Mutating an antibody Fv against Malacoplasma cytidine deaminase

The starting design was an antibody Fv that sat on a loop-rich patch of cytidine deaminase from Malacoplasma, touching it with both chains. Every structure and binding outcome described here was computed rather than measured.

Target sequence: MNTKLIFDKLMELKENAYVPYSDFYVSAIVKSNGKYYYGVNIENSSYPVTLCAERSAIAAAISSGNRSIDEVYLLTKSNGFGMPCGMCRQFMSDFMKDDDQKIYVFNKFGQYKIYTIGEILKNRFTHEDLINR

Starting design: VH: EVQLVQSGAEVKKPGESLKISCKGSGYDFTNDWIGWVRQMPGKGLEWMGIIIFHNSVTRYSPSFQGQVTISADKSISTAYLQWSSLKASDTAMYYCARKDVWARPSQRKIYWGQGTLVTVSS VL: QSVLTQPPSVSGAPGQRVTISCTGSSSNMGDRDVVHWYQQLPGTAPKLLIYGDDDRASGVPDRFSGSKSGTSASLAITGLQSEDEADYYCQSTNSSTYTSVFGGGTKLTVL

The predicted pose of the binder on its target:
Amino acid sequence: MNTKLIFDKLMELKENAYVPYSDFYVSAIVKSNGKYYYGVNIENSSYPVTLCAERSAIAAAISSGNRSIDEVYLLTKSNGFGMPCGMCRQFMSDFMKDDDQKIYVFNKFGQYKIYTIGEILKNRFTHEDLINR
Amino acid sequence: EVQLVQSGAEVKKPGESLKISCKGSGYDFTNDWIGWVRQMPGKGLEWMGIIIFHNSVTRYSPSFQGQVTISADKSISTAYLQWSSLKASDTAMYYCARKDVWARPSQRKIYWGQGTLVTVSS
Amino acid sequence: QSVLTQPPSVSGAPGQRVTISCTGSSSNMGDRDVVHWYQQLPGTAPKLLIYGDDDRASGVPDRFSGSKSGTSASLAITGLQSEDEADYYCQSTNSSTYTSVFGGGTKLTVL
Repeated sequence: MNTKLIFDKLMELKENAYVPYSDFYVSAIVKSNGKYYYGVNIENSSYPVTLCAERSAIAAAISSGNRSIDEVYLLTKSNGFGMPCGMCRQFMSDFMKDDDQKIYVFNKFGQYKIYTIGEILKNRFTHEDLINR
Repeated sequence: EVQLVQSGAEVKKPGESLKISCKGSGYDFTNDWIGWVRQMPGKGLEWMGIIIFHNSVTRYSPSFQGQVTISADKSISTAYLQWSSLKASDTAMYYCARKDVWARPSQRKIYWGQGTLVTVSS
Repeated sequence: QSVLTQPPSVSGAPGQRVTISCTGSSSNMGDRDVVHWYQQLPGTAPKLLIYGDDDRASGVPDRFSGSKSGTSASLAITGLQSEDEADYYCQSTNSSTYTSVFGGGTKLTVL
């Protein structure tokens, strides 16, 4: 599936996000064993209980019998490129063992940046690096 | 039809207590949250805080924390804003607003009450 | 900062385009904050125009648009009409605490 089709699907998925408190929607697609699994963020009135989109998508892949994630695709609503939070980065790392595995971060216009799981885990990224293209 | 109906205008003296209400009708209100907004005469909007009906979780603006109490009675679909001791500087229009927590992002709406004018004067 | 900065007033002639700025800081208008815009006609409750930075509320004409970049947001009105004369407020909502702050408001005058 090419990046255009993935973006179109991410835009469709965002309408299922449960974000009544912030309106900050995120959608995610993960590839595992040649198949694609979907997730959206699910807010809770207590923020620490909130389930991020990438964890939601990984849960779907694992619940389908997979044990690894090959690639991650994210869409946020901001004009910049929203990055996974620290908990989501750690969660992804248990399923993405090669540091060169790719994470595509789309903005709402369909533009994207590609990061590796290795880059994200080093925590050298500033917030400004994630916003700027 | 979804409506938020606020209690009527109040004229009070400094030091008196006051509890104003915002009653929702027109559908299942229990999963919504209600926000309160102050507008002093001739001034802009100020966000005061919110309450989430189903679990009574509240969040306050730092400017209003400890100055007012936001509460709800979900059995009658009503939110409240309460002062234990009014000041003249509390003279303002107070709006409640509701956000449908079940609406999809593209269908988001905010409903506003008609406002409650509170006048505090000696 | 407890208030977002908006110009006190803007004006334009019918048919023109105007923009209203809304500026905050990383603490109240960062990447995890979402901006909404409201119109308030005299003597009435506010009305939602734009939510989630750039999504139009139901029934709002497409000549109203919103954007957000960095710690700044903008409301644009094209094809200005006399009924657009009103006060306009931005609001930023934190996605982690669900707390909000309004801007100081902007009076739009149609010449």

Residues are numbered sequentially along each chain. The third heavy-chain loop lay along the target from Glu15 to Asp23, where heavy-chain Lys99 and Arg108 formed salt bridges. Heavy-chain Trp33 and Ile52 gathered with light-chain Tyr98 around target Tyr21, while light-chain Asp54 and Asp55 paired with target Lys77. Each mutant was made from, and compared with, the best design so far, called the reference.

Carrying light-chain S96V, the binder was unchanged in predicted binding relative to the reference. Serine had only grazed target Tyr47, whereas valine rested against it. A small hydrophobic group suits an aromatic neighbour, but this contact brought no clear benefit, and the mutation was dropped.

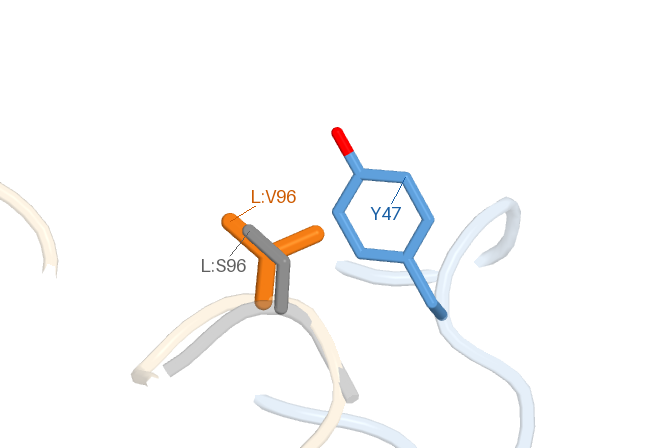
Light-chain S96V beside target Tyr47, with the old side chain in gray, the new one in orange and the target in blue. Here and below, any dashes link polar atoms that lie close in one sampled model; a bond that most other predictions lack is treated as absent in the text.

The binder was changed by heavy-chain P105K/S106R and light-chain D55T, with no net effect on modelled binding. Both new basic residues formed salt bridges with target Glu15, but the serine's hydrogen bonds to it disappeared, as did the aspartate's salt bridge to target Lys77. Gains and losses may have cancelled, and the reference stayed.

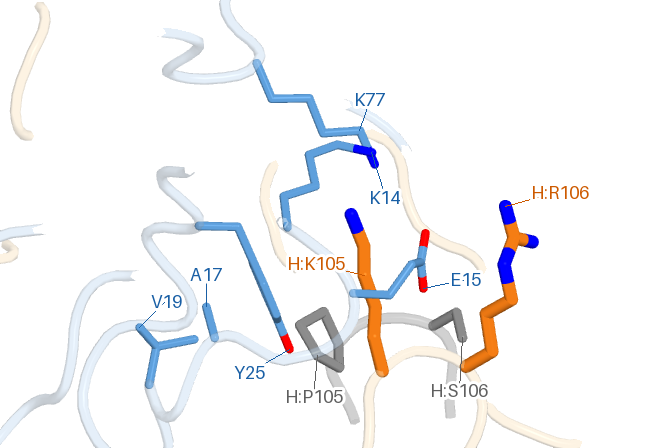
Heavy-chain P105K/S106R with target Lys14, Glu15 and Tyr25.

Under light-chain D31I/V34L, predicted affinity held steady. The longer leucine kept valine's contact with target Phe24 and also reached Asp23 and Lys77, while position 31 remained on the fringe. Elsewhere, heavy-chain Trp102 came away from target Tyr18. Neither mutation was kept.

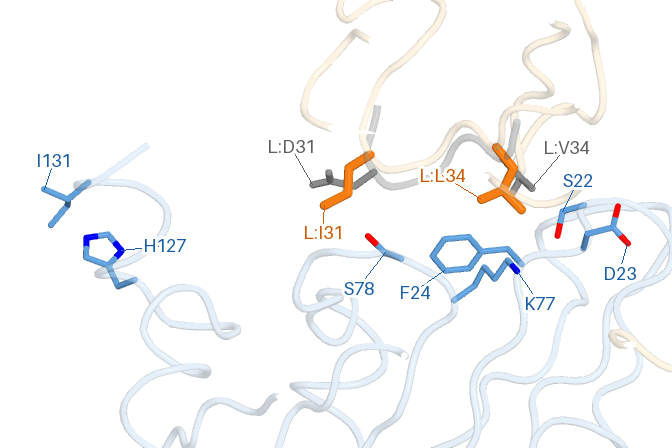
Light-chain D31I/V34L with target Asp23, Phe24, Lys77 and Ile131.

My read on heavy-chain I52M with light-chain D31S was probably no real difference in computed affinity. Methionine still lay against target Tyr21 but lost isoleucine's contact with Ser45, and the new serine, like the aspartate before it, only brushed target Phe24. The starting design remained the reference.

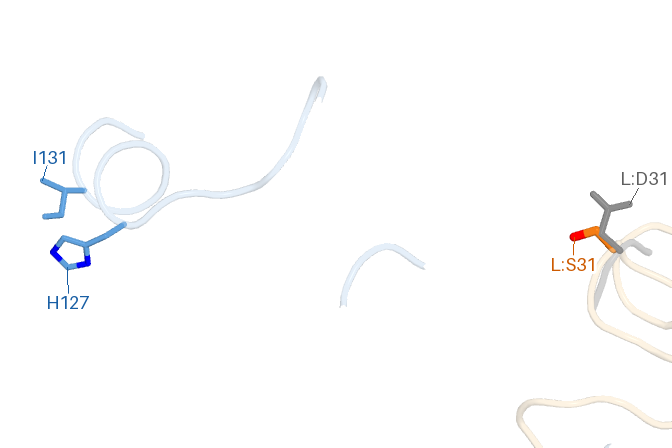
Light-chain D31S with target His127 and Ile131.

Light-chain T93P was predicted to make the Fv bind better. Threonine had scarcely reached target Tyr21, whereas proline settled against Ser22. Light-chain His36 and Tyr51 gained hydrogen bonds to target Asp23, and at target Ser45 a contact from heavy-chain Val57 replaced a hydrogen bond from heavy-chain Asn55. Proline restricts the backbone, so it may have helped by holding its loop in a useful shape. This mutant became the reference.

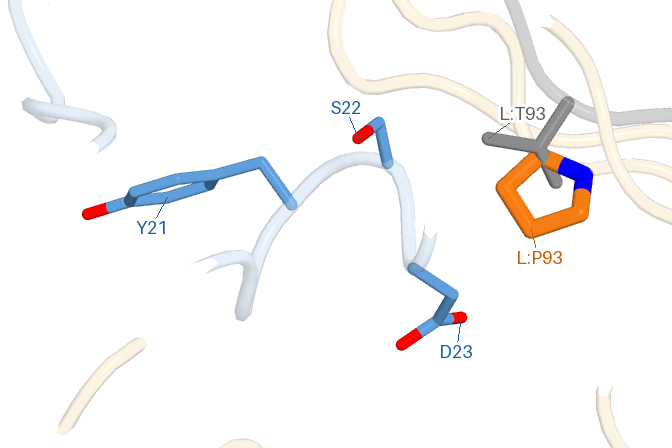
Light-chain T93P with target Tyr21, Ser22 and Asp23.

The modelled complex bearing heavy-chain R108M and light-chain P93Y/Y98I was likely looser than the reference. Methionine gave up arginine's salt bridge to target Asp23 and its hydrogen bond to the Val19 backbone. Light-chain Tyr98 had nestled among target Tyr21, Ser45 and Tyr47, hydrogen bonding to Thr50 and the Asn44 backbone, but isoleucine made no lasting contact. Light-chain Tyr93 traded proline's contact for a hydrogen bond to the target's Tyr21 backbone, and the whole Fv shifted. No single mutation could be blamed, and all were discarded.

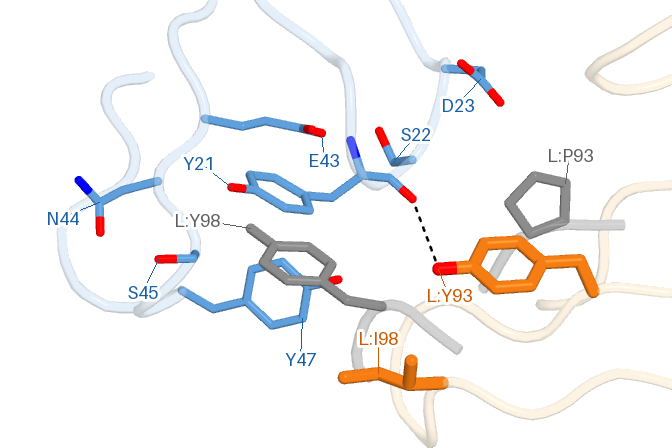
Light-chain P93Y/Y98I with target Tyr21, Ser22, Asn44, Ser45 and Tyr47.

Carrying heavy-chain D100N/P105Q, the binder improved on the reference in predicted binding. Proline had simply leaned on target Glu15. Glutamine kept that contact, reached Tyr25, and hydrogen bonded to Lys14 and, through its own backbone, to Glu15. An amide can both donate and accept hydrogen bonds, which plausibly suited this patch of mixed charge. Position 100 had no consistent target contact in either form, though it could have acted indirectly. Both mutations were carried forward.

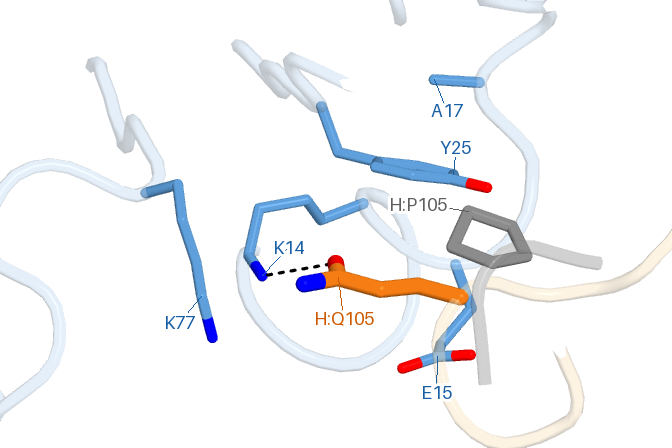
Heavy-chain P105Q with target Lys14, Glu15 and Tyr25.

The binder was changed by heavy-chain R104K, and no net effect on computed binding followed. Lysine stayed against target Glu15 but lacked arginine's hydrogen bond to Asn16. The salt bridge from heavy-chain Arg108 to target Asp23 also vanished, suggesting that neither interaction was essential. The reference kept its arginine.

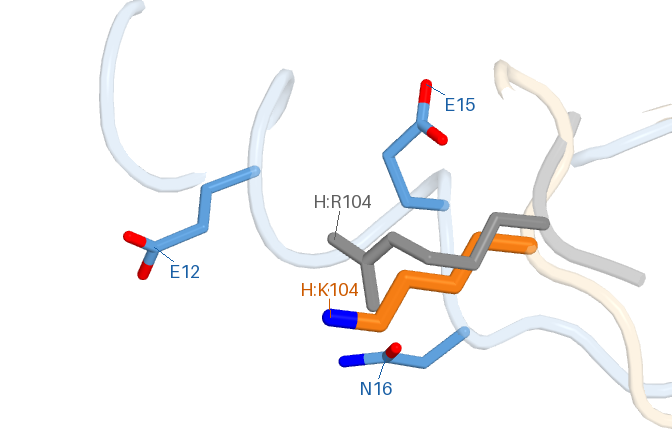
Heavy-chain R104K with target Glu12, Glu15 and Asn16.

Under heavy-chain H54N/R59K, expected affinity stayed about level. Lysine preserved arginine's hydrogen bond to the backbone of target Ser45, so either donor seemed adequate. Histidine had only skimmed target Tyr18, leaving little to lose when asparagine fell out of contact. The pair was not adopted.

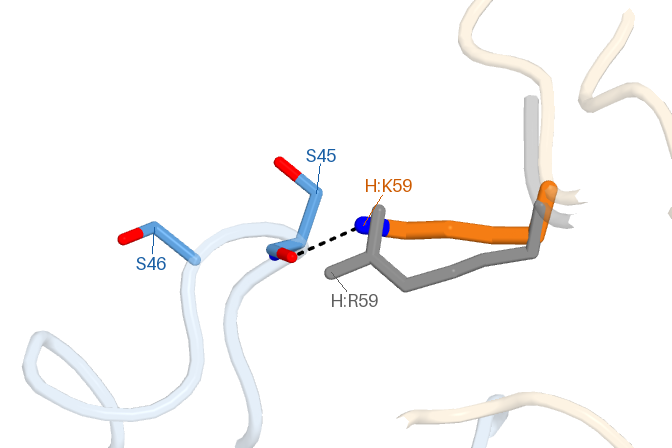
Heavy-chain R59K with target Ser45 and Ser46.

I read the prediction for heavy-chain Q105K with light-chain D31F/S96W as a probable loss in affinity. Lysine retained backbone hydrogen bonding to target Glu15, but placed a positive charge beside Lys14, where glutamine had made a hydrogen bond. The new phenylalanine lay against target Phe24 and Gly82, and the tryptophan against Tyr47. Repulsion may have outweighed that added packing, although the bulky rings could have had costs of their own. The reference stood.

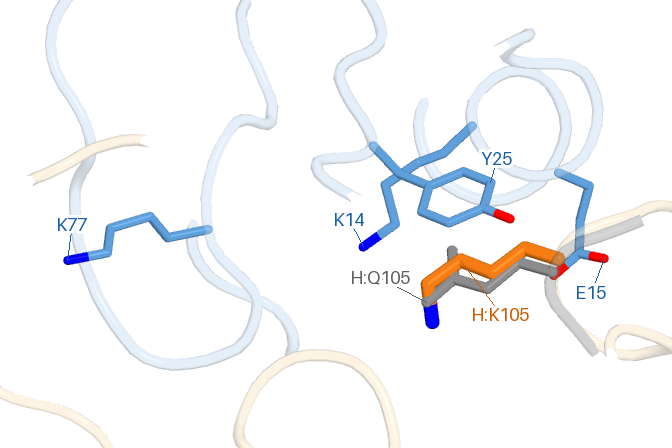
Heavy-chain Q105K with target Lys14, Glu15, Tyr25 and Lys77.

Heavy-chain W33D with light-chain G52W made the Fv bind worse in the model. Heavy-chain Trp33 had hydrogen bonded to the backbone of target Pro20, which aspartate hardly reached. The new light-chain tryptophan, replacing a glycine that had grazed target Lys77, spread over Lys14, Tyr25 and Lys77 and bonded to the Asp23 backbone. Either removing the old ring or accommodating the new one might have been costly, and neither change was retained.

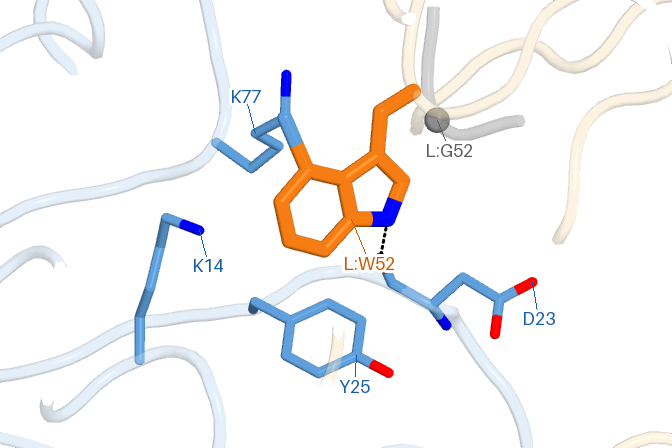
Light-chain G52W with target Lys14, Asp23, Tyr25 and Lys77.

The complex bearing heavy-chain I52Y/R104K/K109E was predicted to be about as tight as the reference. Tyrosine covered target Pro20 and Tyr21 as isoleucine had, the lysine at 104 again missed target Asn16, and the charge reversal at 109 involved no stable contact. The reference was left alone.

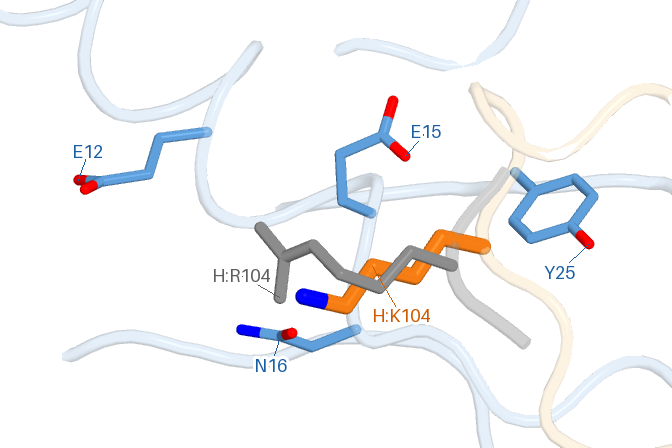
Heavy-chain R104K with target Glu12, Glu15, Asn16 and Tyr25.

Carrying heavy-chain Q105P alone, the binder was impaired in predicted binding. Proline still touched target Glu15, but the hydrogen bonds to Lys14 and Glu15 and the packing against Tyr25 were gone. Proline has neither a polar side chain nor a backbone NH, which probably explained the loss. Because heavy-chain Asn100 remained in place, this reversal isolated the value of the glutamine, which stayed in the reference.

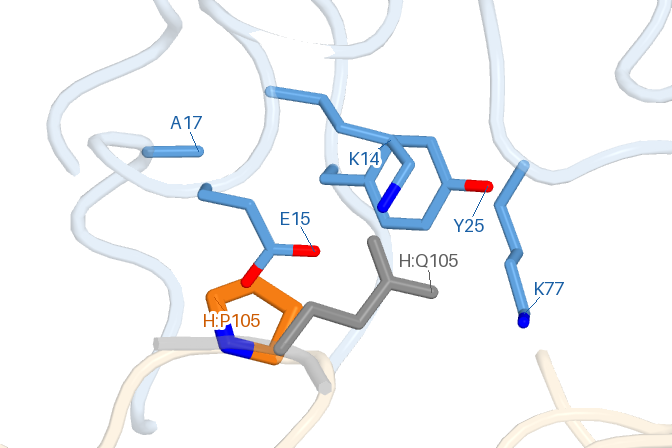
Heavy-chain Q105P with target Lys14, Glu15 and Tyr25.

The binder was changed by light-chain Y51N/Y98H, with no net effect on predicted binding. Histidine kept tyrosine's place against target Tyr21 and Tyr47, exchanging a hydrogen bond to Thr50 for bonds to the backbones of Asn44 and Ser45. A polar ring therefore seemed able to fill a site where isoleucine had lost contact. At position 51, tyrosine had made no persistent contact in the reference, and asparagine only brushed target Lys77. Neither mutation was carried forward.

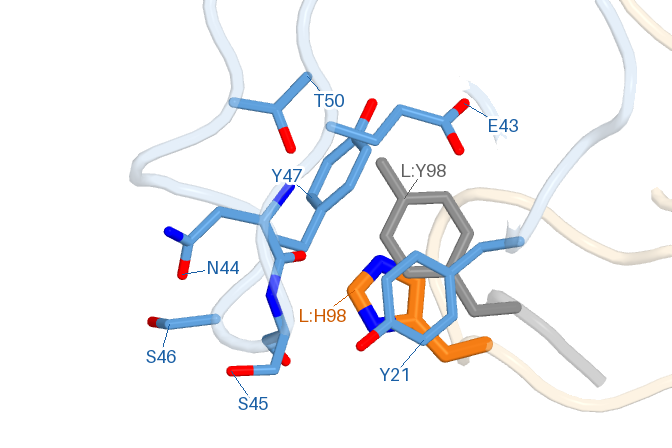
Light-chain Y98H with target Tyr21, Asn44, Ser45, Tyr47 and Thr50.

Under heavy-chain F29L/I52Y/R108F, modelled affinity went up. Arginine had formed a salt bridge with target Asp23 and a hydrogen bond with Tyr25. Phenylalanine lay against both instead, while heavy-chain Lys99 still supplied a partner for the aspartate's charge. The new tyrosine kept the contacts with target Pro20 and Tyr21, and nearby heavy-chain His54 and Asn55 gained hydrogen bonds to target Tyr18 and Tyr21, respectively. Heavy-chain Gln105 lost its hydrogen bond to target Lys14 but reached Lys77, and position 29 stayed out of contact. Since I52Y had already appeared in a neutral mutant, aromatic packing at 108 was a plausible contributor, though it was not isolated. This mutant became the reference.

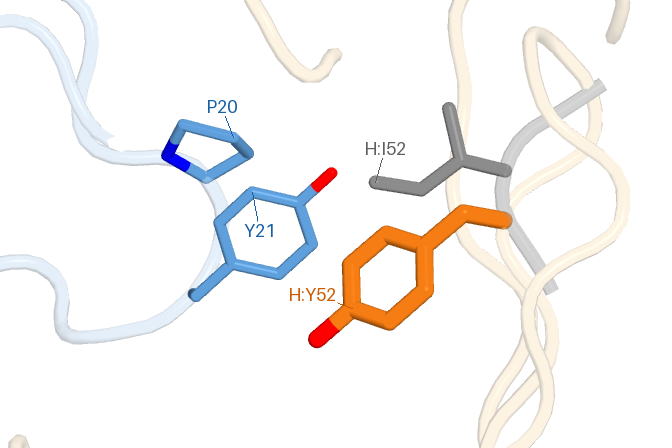
Heavy-chain I52Y with target Pro20 and Tyr21.

My read on heavy-chain Q105P/Q107N/F108R was probably a large loss in predicted affinity. Proline rested on target Glu15 and Tyr25 but could not donate glutamine's backbone hydrogen bond to Glu15. Arginine restored the salt bridge to target Asp23 and the bond to the Val19 backbone, at the expense of the ring's packing against Asp23 and Tyr25. Position 107 made no lasting contact either way, while heavy-chain Tyr52 came away from target Pro20 and Tyr21. The proline had already been unfavourable alone, and removing the phenylalanine may have deepened the loss. All three mutations were discarded.

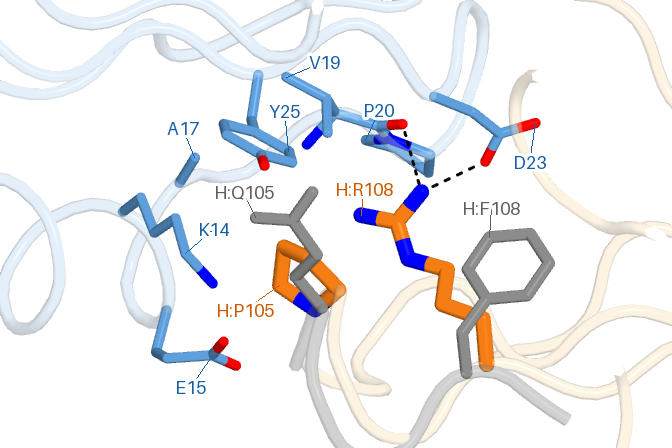
Heavy-chain Q105P/F108R with target Glu15, Val19, Asp23 and Tyr25.

The best design overall carried heavy-chain F29L/I52Y/D100N/P105Q/R108F and light-chain T93P. It was predicted to bind far better than the starting design, with a confidently modelled interface.

Final design: VH: EVQLVQSGAEVKKPGESLKISCKGSGYDLTNDWIGWVRQMPGKGLEWMGIIYFHNSVTRYSPSFQGQVTISADKSISTAYLQWSSLKASDTAMYYCARKNVWARQSQFKIYWGQGTLVTVSS VL: QSVLTQPPSVSGAPGQRVTISCTGSSSNMGDRDVVHWYQQLPGTAPKLLIYGDDDRASGVPDRFSGSKSGTSASLAITGLQSEDEADYYCQSPNSSTYTSVFGGGTKLTVL

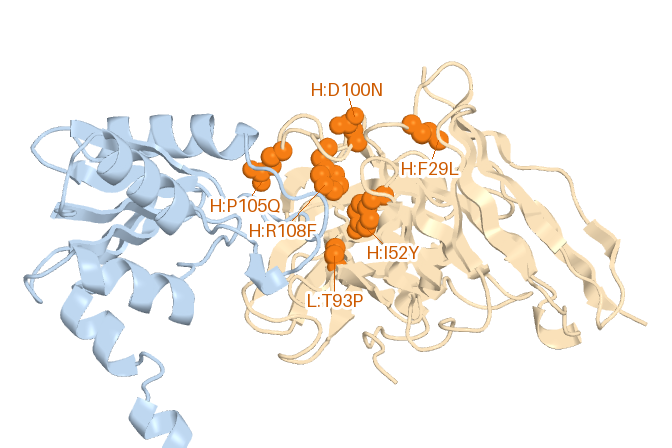
The whole final complex, with the target in pale blue, the binder in pale orange and the side chains that differ from the start as orange spheres.

For this target, the predictions favoured a binder that covered the stretch from Glu15 to Tyr25 with hydrogen bonds and aromatic packing. The clearest preferences were glutamine at heavy-chain 105, with its backbone NH available to target Glu15, and proline at light-chain 93, beside target Ser22. Phenylalanine at heavy-chain 108 and tyrosine at heavy-chain 52 were favoured as part of a group. Light-chain 98 appeared to suit a ring that could hydrogen bond, either tyrosine or histidine. The best model also kept heavy-chain Lys99 opposite target Asp23, and light-chain Asp54 and Asp55 opposite target Lys77 and Lys108.

The predictions argued against proline at heavy-chain 105. With less certainty, because the mutations came in groups, they also disfavoured lysine in place of that glutamine, isoleucine at light-chain 98, and aspartate at heavy-chain 33 combined with tryptophan at light-chain 52. Extra hydrophobic contact at light-chain 31, 34 and 96 brought no predicted gain in the mutants that carried it.